The nanobody covered a patch of a Streptomyces peptidoglycan-binding domain-containing protein made up of a largely hydrophobic helix face, the loops beside it and the C-terminal tryptophan. All structures and binding effects described here were computed, and none were measured.

Target sequence: MITRKRLALATATVALGSGLALGPAAGAFATAPQAAPARAAAEYSCANELYSGTAITKAGSPKKQVAEVQCLLKLFHGYSSLKADGLYGNKTHKAVYSFQKKKFPNKPSEWDGIVGKKTWAKLRAW

Starting nanobody: QVQLQESGGGLVQAGGSLRLSCATSTHLSSIKAVAWFRQAPGKEREFVAVLKIKDGSTDYANSVKNRFTISRDNAKNTVYLQMNSLKPEDTAVYYCAAVEKPDGGLITSLHFNWGQGTQVTVSS

Co-folded model of the target and the binder:
């Protein structure tokens, strides 16, 4: 029961659309499980509203929710080099932290690099 | 709702200059920001420049920094995009877009009102 159940999951990860990888190692070593991460680098145009809510937004949050934070920072708050890729990485965290220091200058408890309701309000009140 | 009309597009040689105009149907004082976007064939619309009306601050996409300048004329209710040192890669339909000031309340800030667009073609 220890290792056998983990081997059965390999088939679910073969979401290679063009990957009829018929090579001799199709199921064993032909397909690195994470062969596709390089393709997710598309940047949002920031031309449309992507998210209108106020849910806590941080690492691991949904892409459109993160991209809305990034678009507002980029277009309206001077973070012009921030990539609106929908990925809440270190650059986004630092940008949010910097923004919170600017908007909540005497409230260090607000400078956590995480977008909650108060930070959402400041992002949209420009 | 504010209505926007772009003008000034056309054909220009690489290295040349062009100025786009965005006339607004309302006074600029009723507008929070005016932005320019562009869309090349087969590509998504992309941000070019933004002017925040209240404080006059501007920002630019990295691909156009130091070549493009957004400005305004309040008396004419018009926002401009001065485009210098044009490249074939700048060929696109250019759109102006505006975010209006909310009526008495806070609203989401990515609700653009769009113009119809003006074609810019840069030949080599």
């Amino acid at each position: 029961m220890i290792t056998r159940k983990r081997l059965a999951l390999a088939t679910a990860t073969v979401a290679l659309g063009s990957g009829l990888a018929l090579g001799p190692a199709a199921g064993a070593f032909a397909t690195a499980p994470q062969a596709a991460p390089a393709r997710a680098a598309a940047e949002y145009s920031c031309a449309n509203e992507l998210y209108s809510g106020t849910a806590i937004t941080k690492a691991g949050s949904p892409k459109k929710q993160v991209a809305e934070v990034q678009c507002l920072l980029k277009l309206f708050h001077g973070y012009s080099s921030l990539k609106a890729d929908g990925l809440y990485g270190n650059k986004t965290h630092k940008a949010v932290y910097s923004f919170q220091k600017k908007k909540f200058p005497n409230k260090p408890s607000e400078w956590d690099g995480i977008v909650g309701k108060k930070t959402w309000a400041k992002l949209r009140a420009w | 709702q504010v209505q926007l009309q772009e003008s000034g597009g056309g054909l220009v040689q690489a290295g040349g200059s062009l100025r786009l105009s965005c006339a607004t149907s309302t006074h600029l004082s009723s507008i929070k920001a005016v932005a320019w976007f562009r869309q090349a064939p087969g590509k998504e619309r992309e941000f070019v420049a933004v002017l925040k009306i209240k404080d006059g601050s501007t920002d630019y996409a990295n691909s156009v920094k130091n070549r493009f300048t957004i400005s305004r004329d309040n008396a004419k209710n018009t926002v401009y995009l001065q485009m210098n040192s044009l490249k074939p890669e700048d060929t696109a339909v250019y759109y102006c877009a505006a975010v209006e000031k909310p009526d008495g309340g806070l609203i989401t800030s990515l609700h653009f009102n769009w113009g119809q667009g003006t074609q810019v073609t840069v030949s080599s």

Residues are numbered sequentially along each chain, not by an antibody scheme. At the start, binder L110 in CDR3 lay against target N48, E49, E68, L72 and F76, while binder F47 and F112 met target L75. Binder K32, A33, K52 and V99 surrounded target W126. All mutations were in the binder, and each variant was made from and compared with the working design, the best so far.

## L110V/H111F

The CDR3 variant L110V/H111F was predicted to bind far worse than the starting design. Valine kept target L72 and F76 but lost N48, E49 and E68. Phenylalanine could not supply histidine's hydrogen bond to target E49 and lay against target T3 and R4 in a shifted pose. Either loss may have contributed.

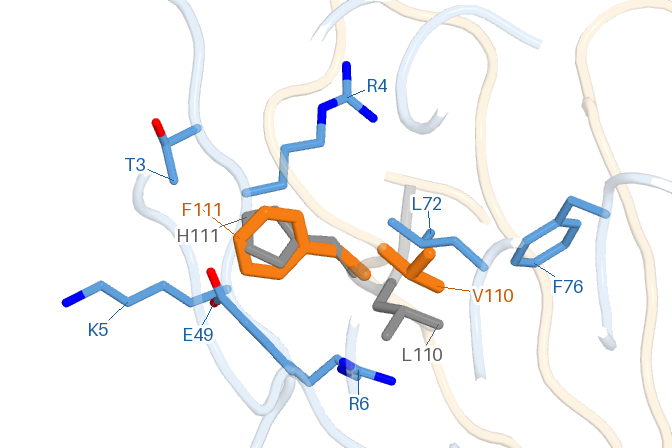
L110V/H111F near target T3, R4, E49, L72 and F76, with the old binder laid onto the new pose, old side chains gray, new ones orange and target residues blue. The close-ups each come from a single predicted structure, whose polar contacts are dashed; some don't hold up in repeat predictions, and the text doesn't count them.

## V50W/L110R

Predicted affinity decreased sharply with V50W/L110R. Tryptophan in CDR2 touched target F76, as valine had. Arginine formed a salt bridge with target E68 and hydrogen bonds to the C46 and N48 backbone. However, the pose shifted and binder K52 lost its bond to the target F76 backbone, suggesting that the larger pair fitted poorly.

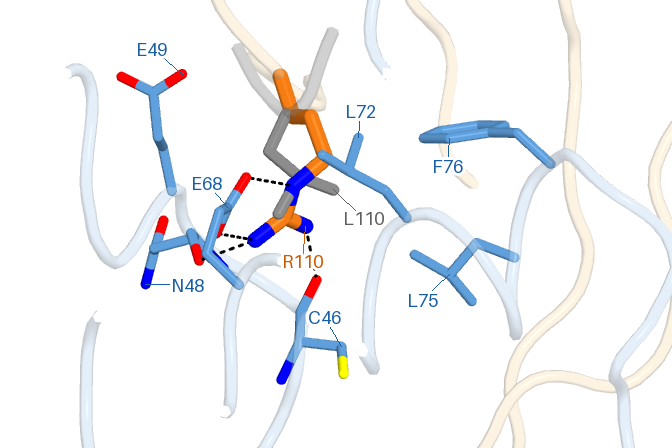
L110R with target C46, N48, E68, L72 and F76.

## L110G

L110G alone was inferior by the score. Glycine only grazed target A47, N48 and E49, leaving leucine's contacts with L72 and F76 unfilled, and binder H111 lost target E49. The hydrophobic side chain probably both covered the helix and steadied the loop.

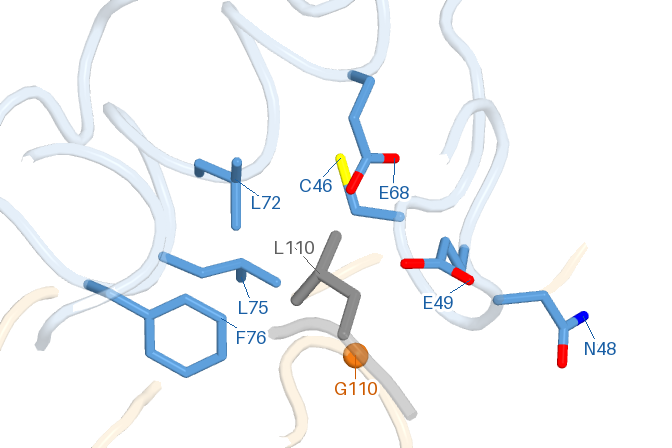
L110G with target N48, E49, L72 and F76.

## F112N

The CDR3 mutation F112N made the nanobody much less likely to bind, by the model. Phenylalanine had rested on target L75, whereas the variant could not be placed with confidence. A small polar amide was presumably a poor partner for that leucine.

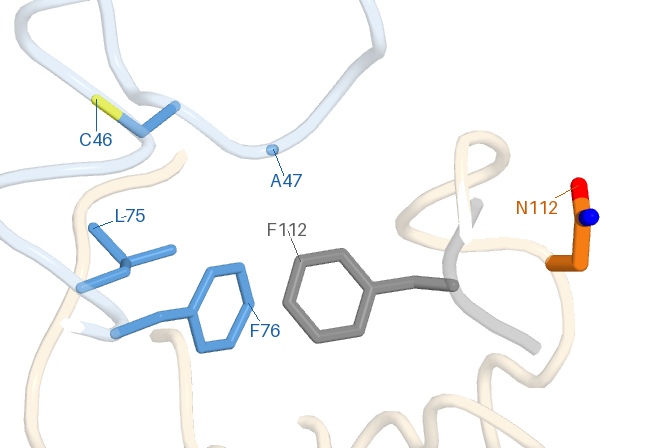
F112N laid onto the earlier design's pose, near target A47, L75 and F76.

## K32L

With K32L in CDR1, the binder was predicted to bind more weakly. Leucine still touched target W126, but binder V99 lost W126, L110 lost target L72, and H111 lost its hydrogen bond to target E49. Lysine's long, flexible chain may have suited the indole ring better than a branched one.

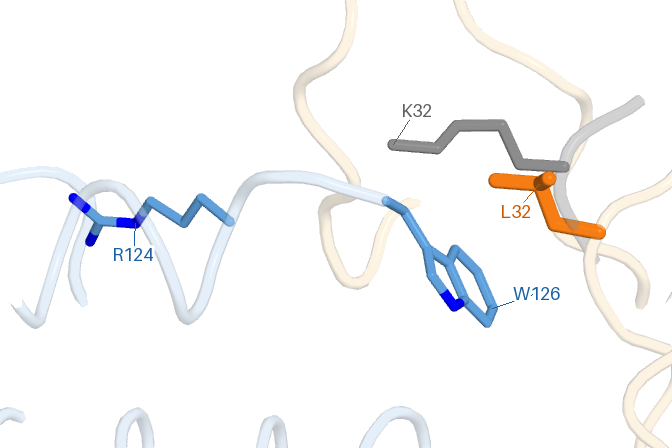
K32L with target R124 and W126.

## L110E/H111Y

L110E/H111Y decreased predicted affinity. Glutamate gave up leucine's packing and scarcely reached target N48, while tyrosine lay on target E49 and hydrogen-bonded to E68 in a shifted pose. An acid was plausibly unwelcome near two target glutamates, although the mutations were not separated.

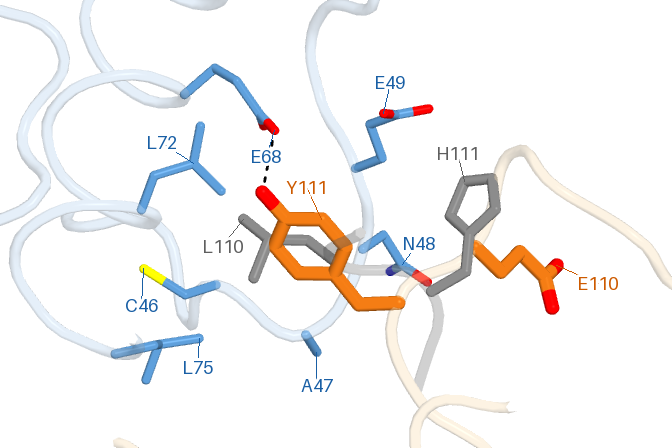
L110E/H111Y near target N48, E49 and E68, with the old binder laid onto the new pose.

## L106I/L110Y

The CDR3 pair L106I/L110Y was predicted to bind more tightly and became the working design. Position 106 went from grazing target R124 and A125 to making no consistent contact. Tyrosine retained leucine's packing on target N48, E49, L72 and F76, added C46 and L75, and hydrogen-bonded to the C46 and N48 backbone, although binder H111 lost target E49. A ring with a polar tip seemed suited to this helix–loop junction, but neither mutation was tested alone.

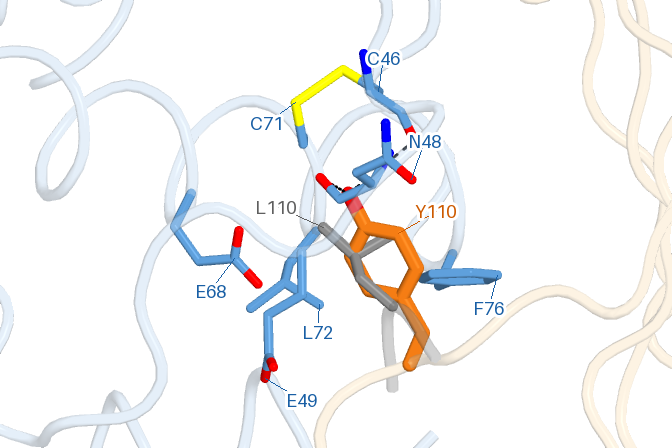
L110Y with target C46, N48, E49, L72 and F76.

## Y110W/F112W

Y110W/F112W was far inferior to the new working design by the score. Binder W110 packed broadly and hydrogen-bonded to target E68 but lacked tyrosine's backbone bonds. Binder W112 kept target A47 and exchanged L75 for F76. Neither indole touched target L75, so the extra bulk may have spoiled the fit.

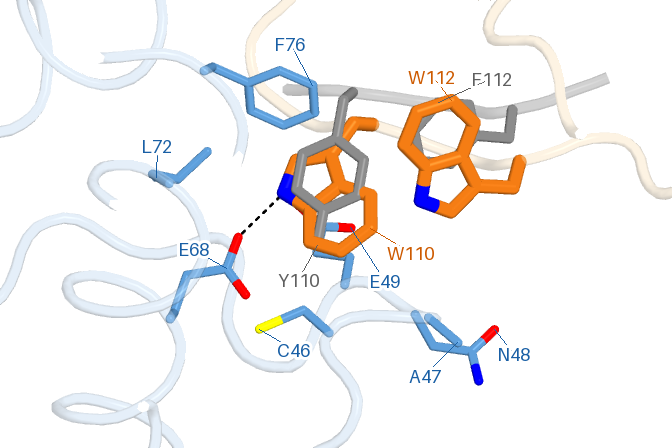
Y110W/F112W with target C46, A47, N48, E68 and F76.

## K32N/Y110G

K32N/Y110G was predicted to bind much more weakly, and no reliable pose emerged. The mutations removed both the lysine on target W126 and the tyrosine between helix and loop, probably weakening two anchors at once.

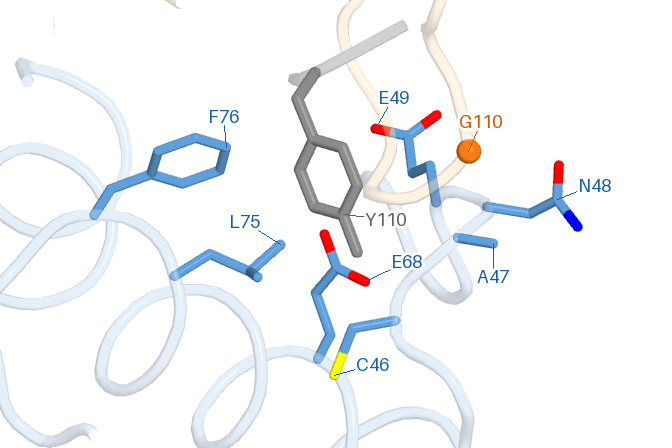
Y110G laid onto the earlier design's pose, near target C46, N48, L75 and F76.

## S109G

Predicted affinity increased with S109G in CDR3, and the mutation was carried forward. Serine had hydrogen-bonded to target E49, whereas glycine only brushed E49 and R124. Elsewhere, binder I107 gained packing on target R124, and D59 gained a hydrogen bond to target S80. Glycine's backbone freedom may have let the loop settle more favorably.

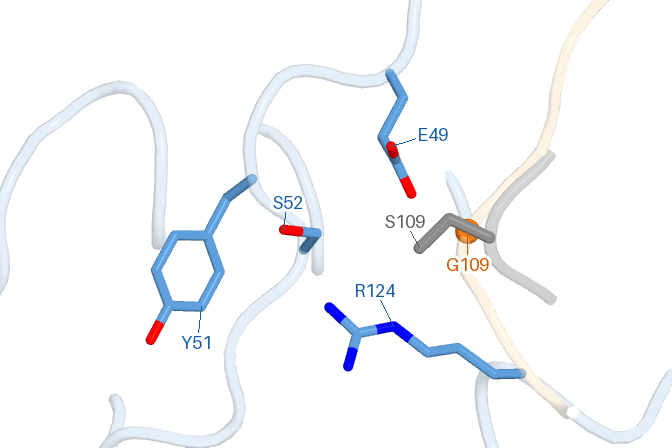
S109G with target E49, Y51, S52 and R124.

## K32F/A33M

By the model, the CDR1 variant K32F/A33M was far less likely to bind. Both original residues had touched target W126. Phenylalanine kept it and added F76, while methionine moved to target L75 and F76. The pose shifted, and binder K52 lost target W126, suggesting crowding around the tryptophan.

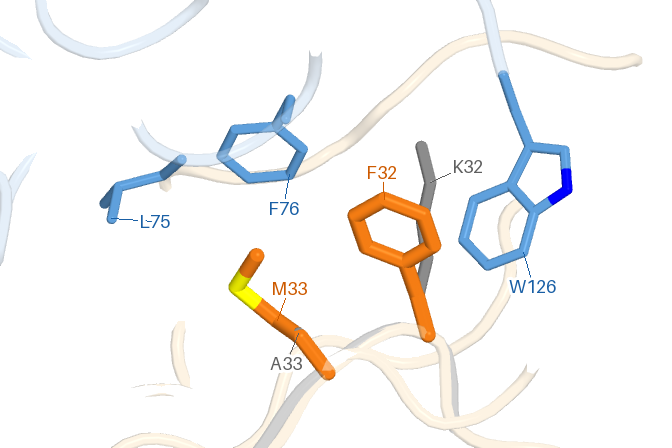
K32F/A33M near target L75, F76 and W126, with the old binder laid onto the new pose.

## V99Q/G109F

V99Q/G109F, both in CDR3, caused a large decrease in predicted affinity. Glutamine retained little of valine's contact with target W126, and phenylalanine reached target F76 in a different pose. Polarity at 99, bulk at 109 or both could have disrupted the original arrangement.

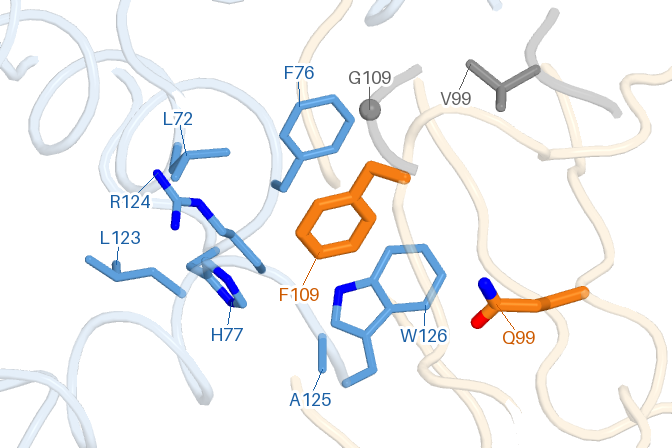
V99Q/G109F with target F76, R124 and W126.

## V99L

Despite being a conservative mutation, V99L was predicted to bind far worse. Leucine kept target W126 and added F76, and the binder T108 backbone bonded to target R124. However, binder N62, I107 and F112 lost contacts with target S81, R124 and A47, respectively. The site appeared to have little room for a longer side chain.

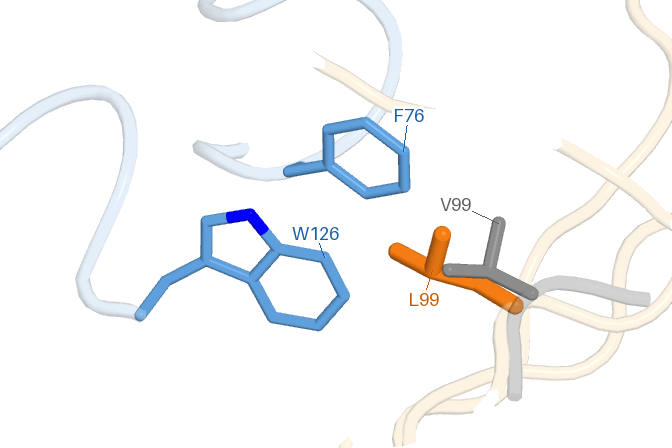
V99L with target F76 and W126.

## D59Q

D59Q in CDR2 left predicted affinity essentially unchanged and was not retained. Glutamine kept aspartate's contact with target G78 but lost its packing and hydrogen bond with S80, suggesting that this bond contributed little.

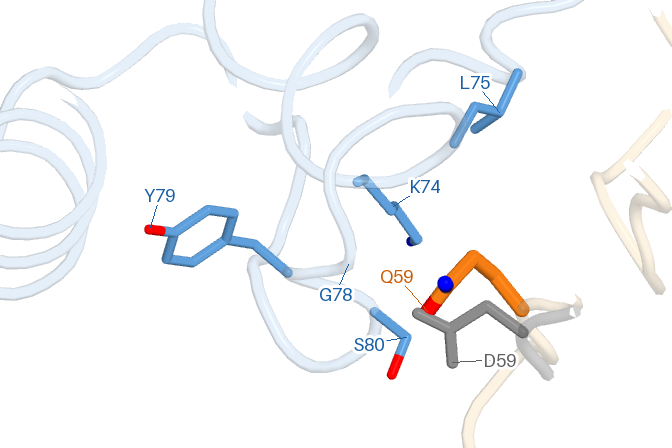
D59Q with target L75, G78 and S80.

## F112Y

Adding a hydroxyl with F112Y gave a variant much inferior by the score. Phenylalanine had touched target A47, L75 and F76, but tyrosine kept only A47. Hydrogen bonds from binder D59 and N62 to target S80 and S81 also disappeared. The polar tip probably fitted poorly against this hydrophobic surface.

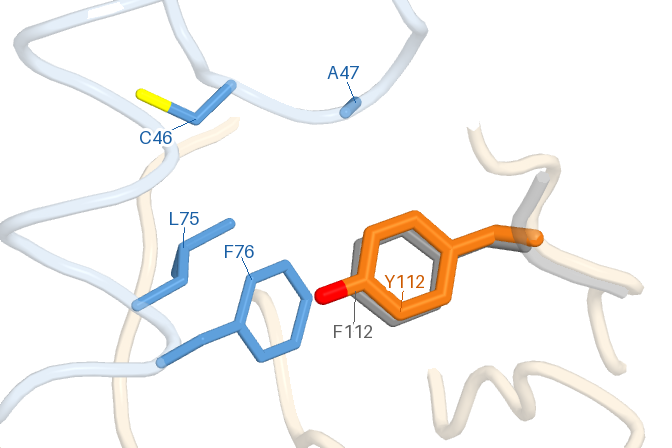
F112Y with target A47, L75 and F76.

## D59Y

D59Y was predicted to bind better and became the working design. Tyrosine gave up target S80, kept G78 and gained F76 and H77, while binder I107 and Y110 lost target R124 and L75, respectively. Aromatic packing at the end of the helix seemed worth more than aspartate's hydrogen bond.

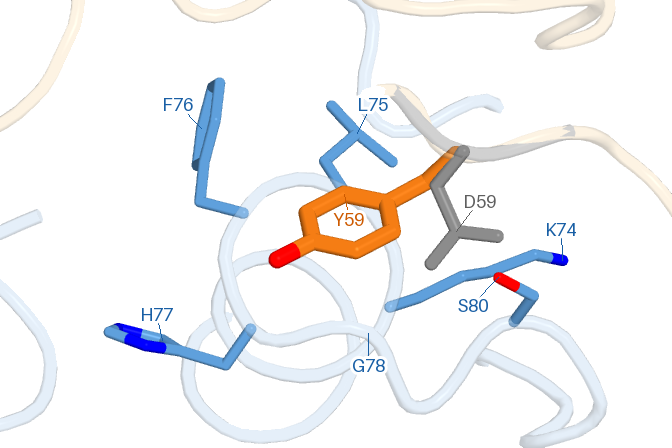
D59Y near target F76, H77, G78 and S80, with the old binder laid onto the new pose.

## Y59N/V99M

Y59N/V99M was less likely to bind, by the model. Asparagine replaced tyrosine's packing with a hydrogen bond to the target L75 backbone. Methionine reached target F76 as well as W126, as leucine had, and binder F112 lost target A47 and L75. Both the missing ring and the longer side chain at 99 may have contributed.

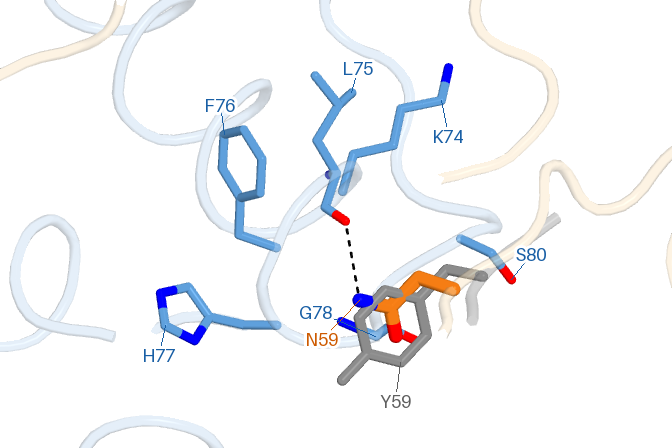
Y59N with target L75, F76, H77 and G78.

## Final design and target preferences

The best design carried D59Y/L106I/S109G/L110Y. It was predicted to bind far better than the start, with a confidently modelled interface.

Final nanobody: QVQLQESGGGLVQAGGSLRLSCATSTHLSSIKAVAWFRQAPGKEREFVAVLKIKDGSTYYANSVKNRFTISRDNAKNTVYLQMNSLKPEDTAVYYCAAVEKPDGGIITGYHFNWGQGTQVTVSS

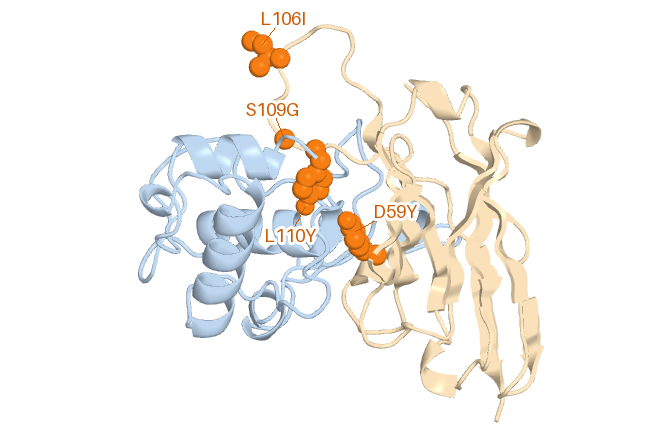
The final complex, with the target pale blue, the binder pale orange and side chains that differ from the start shown as orange spheres.

The predictions favored closely fitted aromatic coverage of target L72, L75 and F76. At binder position 110, this meant tyrosine, introduced alongside L106I, which packed on the helix and bonded to the target C46 backbone. Position 112 preferred phenylalanine against target A47 and L75, and position 59 preferred tyrosine against target F76, H77 and G78. Glycine was favored at 109, despite making little contact itself.

Around target W126, the predictions favored keeping binder K32, small A33 and compact V99. Binder K52 on target F76 and W126, N62 on target S81, and framework residues F37, F47 and W114 completed the interface but were never varied.

By the model, the changes to avoid were longer side chains at 99, polar groups at 112, and loss of the side chain at 110. Variants with added bulk in CDR1, or with a charge or tryptophan at 110, also fared worse, although only paired mutations tested these. New salt bridges or hydrogen bonds did not by themselves ensure higher predicted affinity.